The target was asparaginase, an enzyme that hydrolyses asparagine to aspartate and ammonia. Its site for the binder was a largely hydrophobic helical surface, bordered by loops and short stretches of strand.

The target sequence, possibly a single domain of the enzyme, was: MKIHILTTGGTIDKIYFDQLSEYQVGEPQIGEVLREVHVAIEWEIESILRKDSLELTDEDRAMIRRSVEATSCDRVLVTHGTDTMCETGRLLCGIEGKTIVLTGSLAPAMFKTSDAIFNIGFALACVQILPPGVYIAMNGRVFDPRRSRKNRAANIFEETSGEPDRGAPDRA

The starting design, a 66-residue minibinder, was: NKPATDEEIEEAADRLNEIFEKYGAIEVPSKEKLMELLRENKKDEGKDALDNLLDDVEAIYKKAMQ

Backbone model:
């Protein structure tokens, strides 16, 4: 099994330099973690975007979908900003024969104990064991992007009670 | 390549559950859910693949705690 990792940016990829007192975009955090730990699973990384998820356009999401479709890997892990992660996840739902897991970081990059590394480990497990489909793996929970939303006020992911959303998503 | 046995699946689910609990998971899948997922989607890759999965996740979490 080989895992294709797509990185799109978001808080998970931001690095704070204490000596410079500023945030800079560095190498994707997931790649640094997996290399340092010397994971046994075979993996590859493609950095296709470096944006906050609120900045993603329809063209950006189409690019993410095309990259998921193009890889020969059946297991795809997507790192993504949390605010519009469900929107991207829903766009990926038509892809056949692949297990696609989206993850990210809820907590700001100012902390050394952020949820990012835990989410990386959890998503790495989920992408290997979940059946074909699209999933959000966040904070020890697995969500269906078609039946979930990010509650921005509470800063959590939550289910929409398992029923189809009868309200249309906001569209411009 | 020999599929993992039911006993190997149960042992892997126990270990994975313990890894999630030990390293501060916010919500942890039940042992029974983990057994179901491993049986359906990882069993055919064999015991070595189960061990690699568990070793990789534990190593990532050890880094998170350092």
């Amino acid at each position: 099994m080989k895992i294709h990792i797509l990185t799109t940016g978001g808080t998970i990829d931001k690095i704070y330099f204490d000596q410079l007192s500023e945030y800079q975009v560095g190498e994707p955090q997931i790649g640094e973690v997996l290399r340092e730990v010397h994971v046994a699973i075979e993996w590859e990384i493609e950095s296709i975007l470096r944006k906050d998820s609120l900045e993603l356009t329809d063209e950006d999401r189409a690019m993410i979908r095309r990259s998921v479709e193009a890889t020969s890997c059946d297991r795809v892990l997507v790192t993504h900003g949390t605010d519009t992660m469900c929107e991207t996840g829903r766009l990926l739902c038509g892809i056949e024969g692949k297990t696609i897991v989206l993850t990210g970081s809820l907590a700001p990059a100012m902390f050394k104990t952020s949820d990012a590394i835990f989410n990386i480990g959890f998503a790495l497990a989920c992408v290997q064991i979940l059946p074909p489909g699209v999933y959000i793996a966040m904070n020890g929970r697995v969500f269906d992007p078609r039946r979930s939303r990010k509650n921005r006020a509470a800063n959590i992911f939550e289910e929409t009670s398992g029923e189809p959303d009868r309200g249309a998503p906001d569209r411009a | 390549n020999k599929p993992a046995t039911d006993e190997e699946i149960e042992e892997a689910a126990d270990r994975l559950n313990e890894i999630f609990e030990k390293y501060g998971a916010i919500e942890v899948p039940s042992k029974e859910k983990l057994m179901e997922l491993l049986r359906e989607n990882k069993k055919d890759e064999g015991k070595d693949a189960l061990d690699n999965l568990l070793d990789d996740v534990e190593a990532i979490y050890k880094k998170a705690m350092q």

Binder helix 3 lay across the site, with Leu53 and Val57 on target Ala125, Ile60 among target Val33, Leu34, Val37 and Val39, and Tyr61 against target Phe118. Helix 2 ran past target Gln128 and Ile129, while helix 1 and the following loop reached target Phe122, Asn139 and Arg141. Each mutant of the binder was compared with its parent, the best design at that point. All structures and outcomes were computed rather than measured, each verdict resting on a prediction model's score for the interface.

The first mutant, p.Glu27Ser + p.Ala59Pro, was far inferior by the score. Binder Glu27 had formed a salt bridge with target Arg141, whereas Ala59 in helix 3 only grazed target Val37. The mutant could not be placed with confidence. Serine lacks the charge and proline can distort a helix, so either might have been responsible.

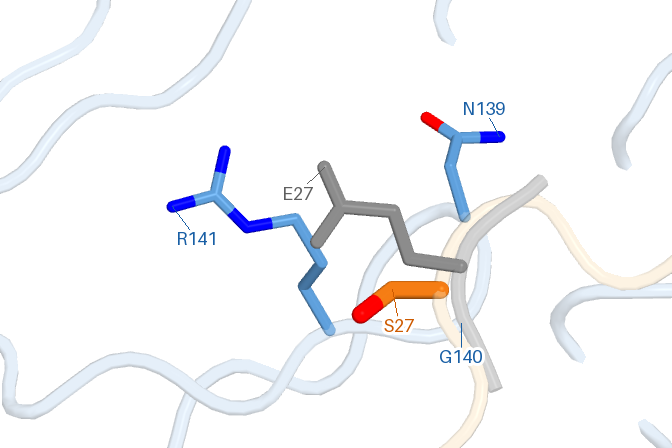
The p.Glu27Ser change is laid onto the parent's pose, with the old side chain gray, the new one orange, and target Asn139, Gly140 and Arg141 blue. The close-ups each come from a single predicted structure, whose polar contacts are dashed; a bond that most other predictions lack is treated as absent in the text.

With p.Leu37Ile, predicted affinity fell. Like leucine, isoleucine at this helix 2 position rested against target Ile129 and Leu130, and binder Leu38 even gained a contact with target Ile129. The contacts therefore did not explain the loss, although a β-branched side chain generally suits a helix less well.

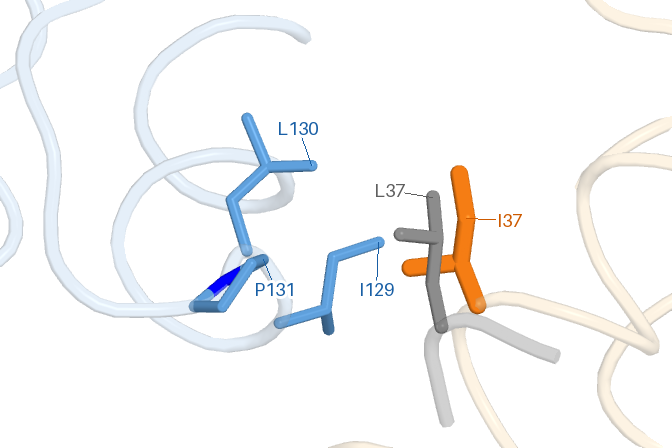
The p.Leu37Ile change is shown beside target Ile129, Leu130 and Pro131.

The mutant p.Phe20Tyr + p.Asn52Gly was a much poorer predicted binder and gave no reliable pose. In the parent, Phe20 of helix 1 met target Phe122, and Asn52 of helix 3 met target Ala40. Adding a hydroxyl to a nonpolar contact may have been costly, as may putting flexible glycine in a helix, but the effects were not separable.

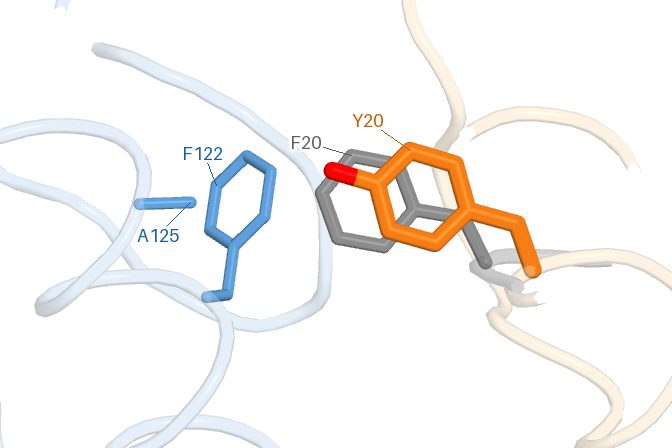
The p.Phe20Tyr change is overlaid on the parent's pose near target Phe122 and Ala125.

Predicted affinity was essentially unchanged by p.Asp56Asn + p.Ala59Pro, and the parent was retained. Binder Asn56 kept the aspartate's hydrogen bonds to the backbone of target Ala40 and Ile41 and added one to target Gln128, while Pro59 settled against target Val37. Helix 2 gained some contacts but lost others, including the packing of Leu37. Since proline was tolerated here, the loss of Glu27 became the likelier explanation for the first mutant.

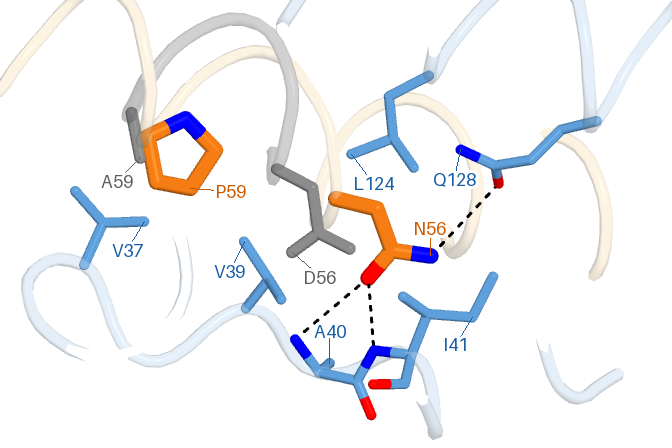
The changes p.Asp56Asn + p.Ala59Pro appear with target Val37, Ala40, Ile41 and Gln128.

For p.Glu45Arg + p.Asp56Tyr, predicted affinity fell steeply, and the binder's position became uncertain. Binder Glu45 had touched target Met1, and Asp56 had fitted closely against the target loop from Val39 to Ile41. A tyrosine ring probably could not reproduce the backbone hydrogen bonds there, though the charge reversal at position 45 may also have mattered.

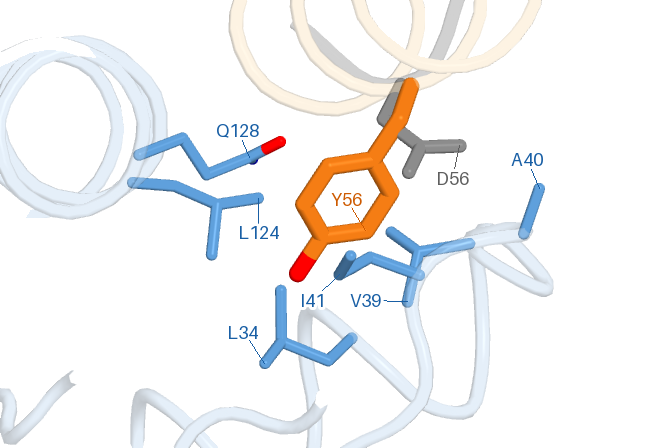
The p.Asp56Tyr change is set on the parent's pose among target Val39, Ala40, Ile41 and Gln128.

The pair p.Leu38Met + p.Leu53Asn proved greatly inferior by the score, with no dependable model of the complex. Binder Leu38 had only brushed target Ile129, whereas Leu53 sat on target Ala125. A polar amide on that hydrophobic patch was the more plausible cause, although neither change was tested alone.

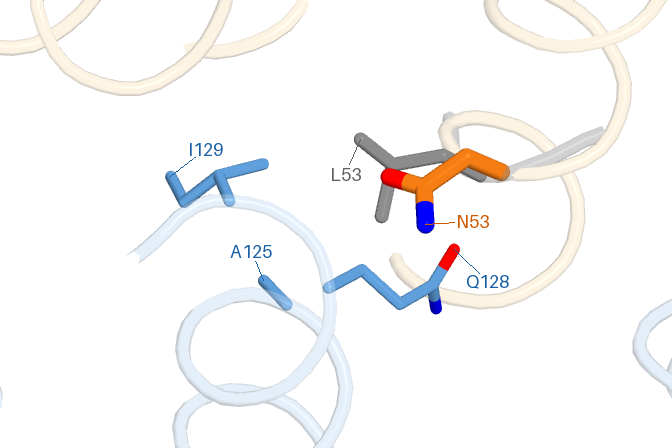
The p.Leu53Asn change is superimposed on the parent's pose by target Ala125, Gln128 and Ile129.

The single change p.Lys42Glu gave a far poorer predicted binder. Lys42, in binder helix 2, had donated a hydrogen bond to target Gln128. Glutamate is shorter, oppositely charged and unable to act as a donor, which may explain why no convincing pose emerged.

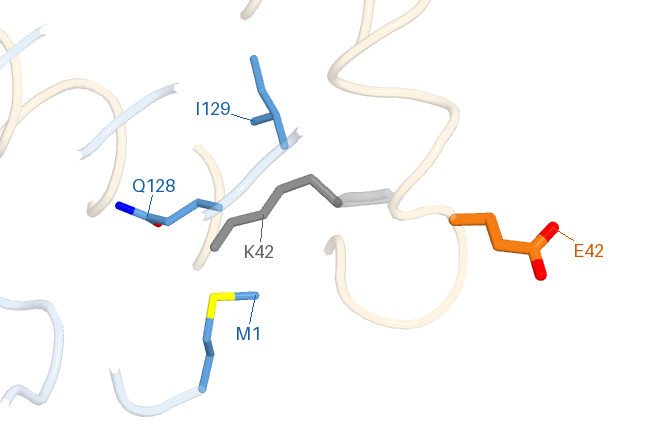
The p.Lys42Glu change is drawn on the parent's pose with target Met1, Gln128 and Ile129.

Combining p.Glu27Asp + p.Leu37Phe lowered predicted affinity sharply and left the binding mode unresolved. Aspartate preserved the charge of binder Glu27 but shortened its reach toward target Arg141. Phenylalanine required more room than Leu37 had occupied against target Ile129 and Leu130. Either mismatch in size could have accounted for the result.

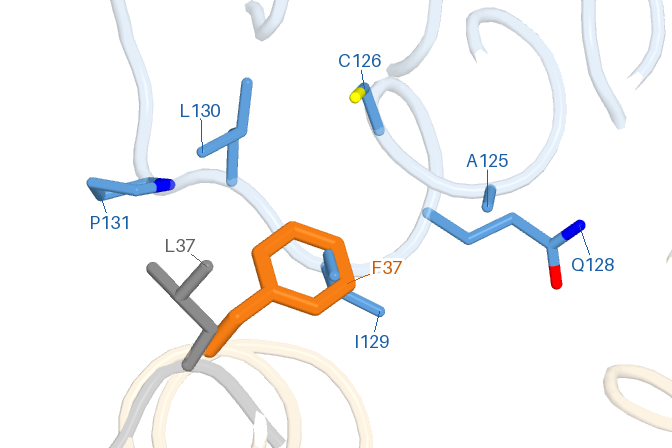
The p.Leu37Phe change is laid onto the parent's pose beside target Ala125, Ile129, Leu130 and Pro131.

With p.Tyr23Ile, predicted affinity rose, and this mutant became the parent. The tyrosine in binder helix 1 had scarcely reached target Phe118, whereas isoleucine packed against its ring. Nearby, binder Ala25 gained a contact with target Gly140. A compact aliphatic side chain may have helped this edge of the binder sit against the target.

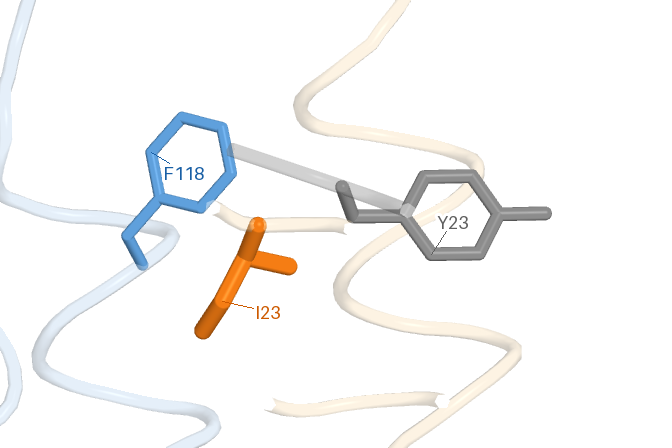
The p.Tyr23Ile change is shown next to target Phe118.

On this parent, p.Leu37Ile + p.Asp48Glu was far inferior by the score. Binder residue 37 still touched target Ile129, and residue 48, in helix 3, had no stable target contact in either form. Binder Glu45 lost a hydrogen bond to the backbone of target Met1, but this seemed too little to explain so large a decline.

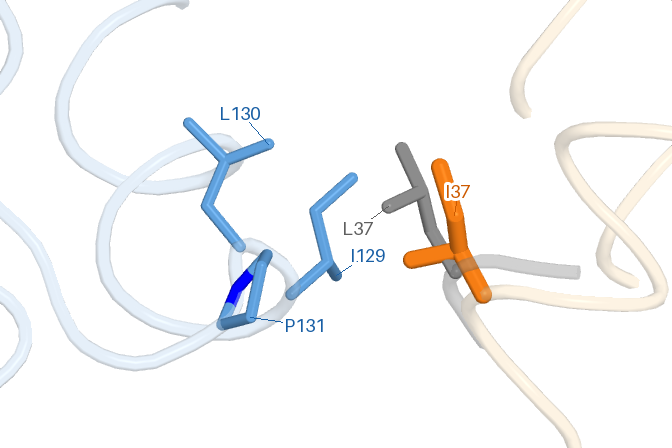
Target Ile129, Leu130 and Pro131 are drawn around the p.Leu37Ile change.

A much poorer predicted binder resulted from p.Ile60Val + p.Ala64Phe. In this parent, Ile60 had contacted target Val39, Ile117 and Gly121; the smaller valine met target Val33 and Val37 instead. Binder Phe64 kept the alanine's contact with target Ile117 but exchanged target Phe118 for Val33, Glu36 and Val37. The binder loop also lost contacts with target Gly140 and Arg141, suggesting that repacking helix 3 had disturbed the wider fit.

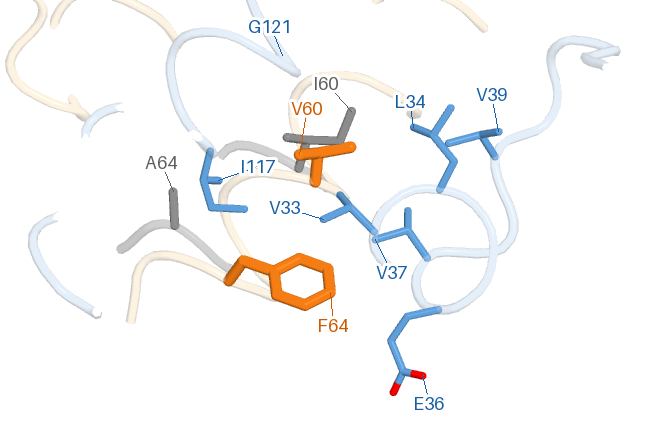
The changes p.Ile60Val + p.Ala64Phe appear among target Val33, Glu36, Val37, Val39, Ile117 and Gly121.

Introduced alone into the Ile23 parent, p.Leu37Ile was inferior by the score. Contact with target Ile129 persisted and binder Leu38 joined it, while binder Glu45 again lost its bond to target Met1. Leucine was thus preferred in two backgrounds. The decline was milder than when p.Asp48Glu was also present, implying that Glu48 had added to the loss in that combination.

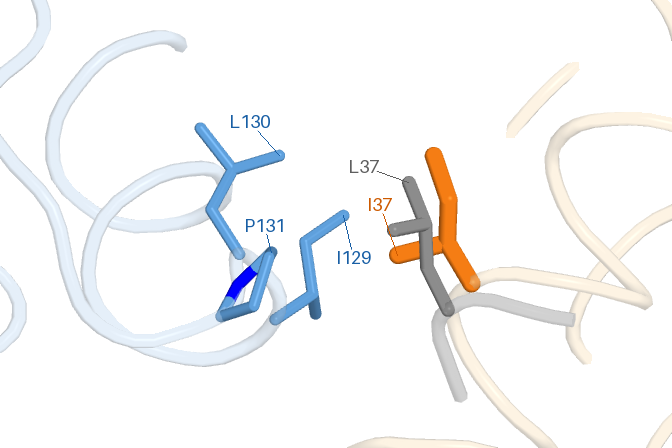
The p.Leu37Ile change is viewed against target Ile129, Leu130 and Pro131.

Predicted affinity dropped heavily with p.Asn41Trp + p.Lys63Asn, and no trustworthy pose remained. Binder Asn41 had hydrogen-bonded to the backbone of target Ile129. Binder Lys63 had lain along target Val33 and Val37 and formed a salt bridge with target Glu36. The mutant probably disrupted polar contacts on both flanks of the site, though their separate importance was unknown.

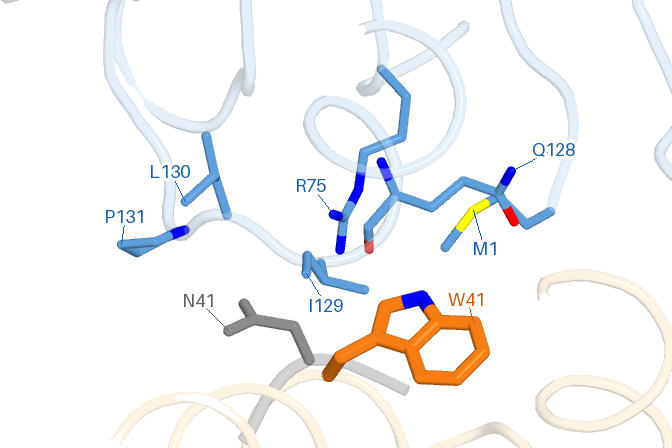
The p.Asn41Trp change is shown with target Met1, Arg75, Ile129 and Pro131.

The mutant p.Leu53Gln + p.Ile60Val was markedly inferior by the score and could not be positioned reliably. Binder Leu53 had packed against target Ala125 and Gln128, and Ile60 against target Val39, Ile117 and Gly121. One change added polarity and the other removed bulk. Together with the earlier mutants at these positions, this suggested a need for full-sized hydrophobic residues, without isolating either change.

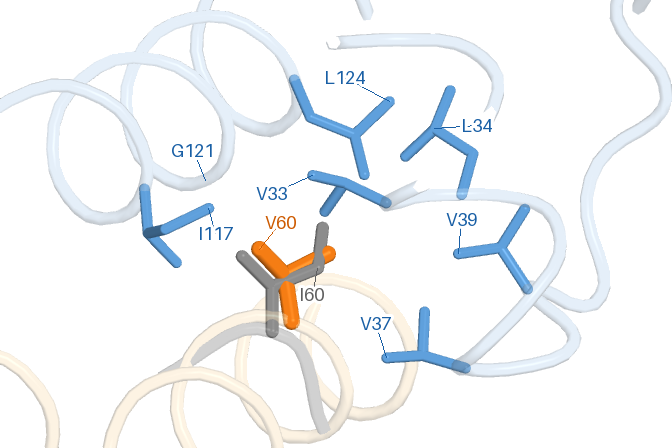
The p.Ile60Val change is drawn among target Val33, Leu34, Val39, Ile117 and Gly121.

The mutant p.Ile23Tyr + p.Asp48Glu was a better predicted binder and replaced the parent. The restored Tyr23 again made only glancing contact with target Phe118, but binder Phe20, Pro29 and Val57 gained contacts with target Phe118, Phe122 and Gly121, respectively. This sequence differed from the start only by Glu48, so its advantage over the start belonged to that change. Glu48 had no persistent target contact. Its greater helix propensity might have helped, but its apparent cost alongside Ile23 and Ile37 made any benefit dependent on context.

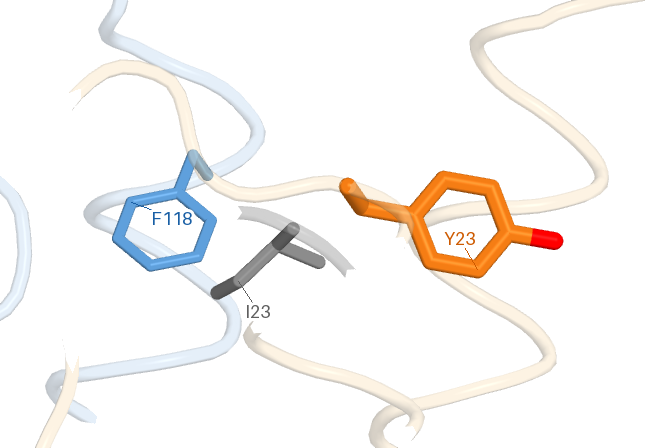
The p.Ile23Tyr change is shown next to target Phe118.

After p.Glu27Ile, predicted affinity fell greatly, and the complex was no longer modelled with confidence. Isoleucine could not replace the salt bridge from this binder loop residue to target Arg141. This single change supported the inference from the serine and aspartate double mutants that the position favored both the charge and the length of glutamate.

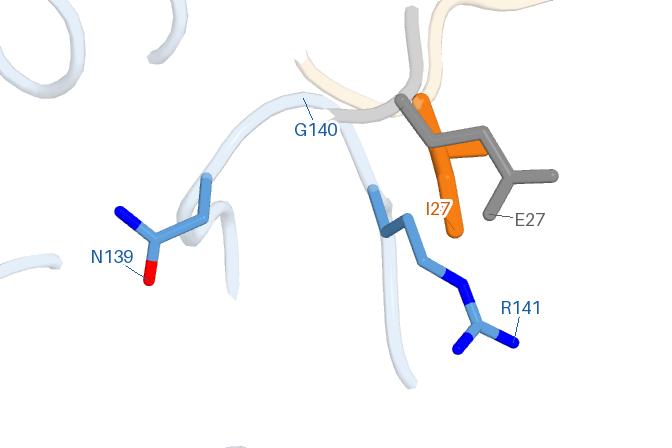
The p.Glu27Ile change is overlaid on the parent's pose near target Asn139, Gly140 and Arg141.

The adjacent change p.Ile26Ser was superior by the score and was carried forward. Isoleucine in the binder loop had simply rested on target Asn139, whereas serine formed a hydrogen bond to that residue's backbone. A small polar residue probably suited this polar rim better than a hydrophobic one.

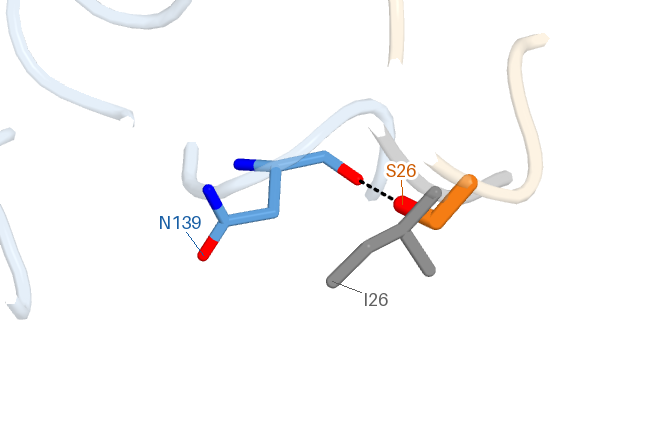
The p.Ile26Ser change appears beside target Asn139.

The combination p.Lys42Ser + p.Asp56Phe made a far poorer predicted binder, with no credible pose. Serine was probably too short to reach target Gln128, and the phenylalanine side chain could not hydrogen-bond to target Ala40 or Ile41. Either loss would have agreed with earlier results at these positions.

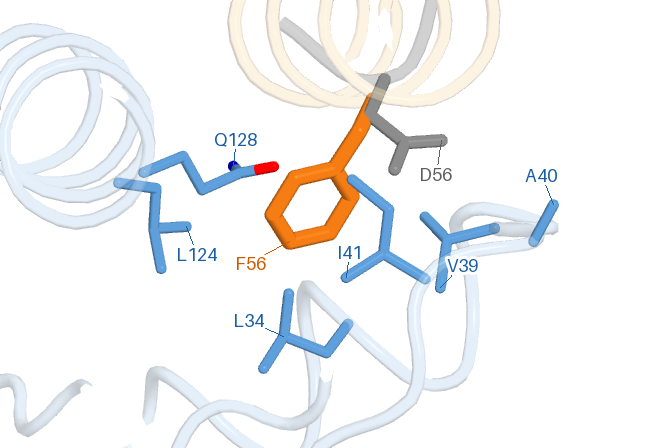
The p.Asp56Phe change is set on the parent's pose among target Val39, Ala40, Ile41 and Gln128.

The best design carried p.Ile26Ser + p.Asp48Glu and was far superior to the start by the score, with a confidently predicted interface. Its sequence was: NKPATDEEIEEAADRLNEIFEKYGASEVPSKEKLMELLRENKKDEGKEALDNLLDDVEAIYKKAMQ

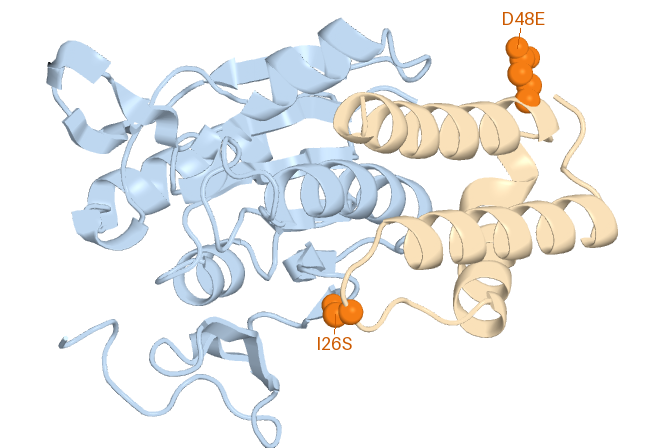
The whole final complex is shown with the target pale blue, the binder pale orange and the side chains that differ from the start as orange spheres.

Overall, the predictions favored a binder with a hydrophobic centre and precisely sized polar residues around it. In the final model, binder Leu53, Val57, Ile60, Tyr61 and Ala64 covered the target helices, Phe20 and Pro29 met the target's aromatic patch, and Leu37 lay on target Ile129 and Leu130. At the rim, the favored binder residues were serine at 26 for the backbone of target Asn139, lysine at 42 for target Gln128, and aspartate, or perhaps asparagine, at 56 for the backbone of target Ala40 and Ile41. Binder Asn41 retained its bond to target Ile129. Glutamate was favored at 27, although its salt bridge was absent from the final model, and at 48, indirectly and only in some contexts.

The clearest things to avoid in the binder, by these predictions, were isoleucine at 27 or 37 and charge reversal at 42. On the weaker evidence of double mutants, they also disfavored aromatic residues at 56, polar residues at 53, a smaller side chain at 60, and added bulk at 37, 41 or 64.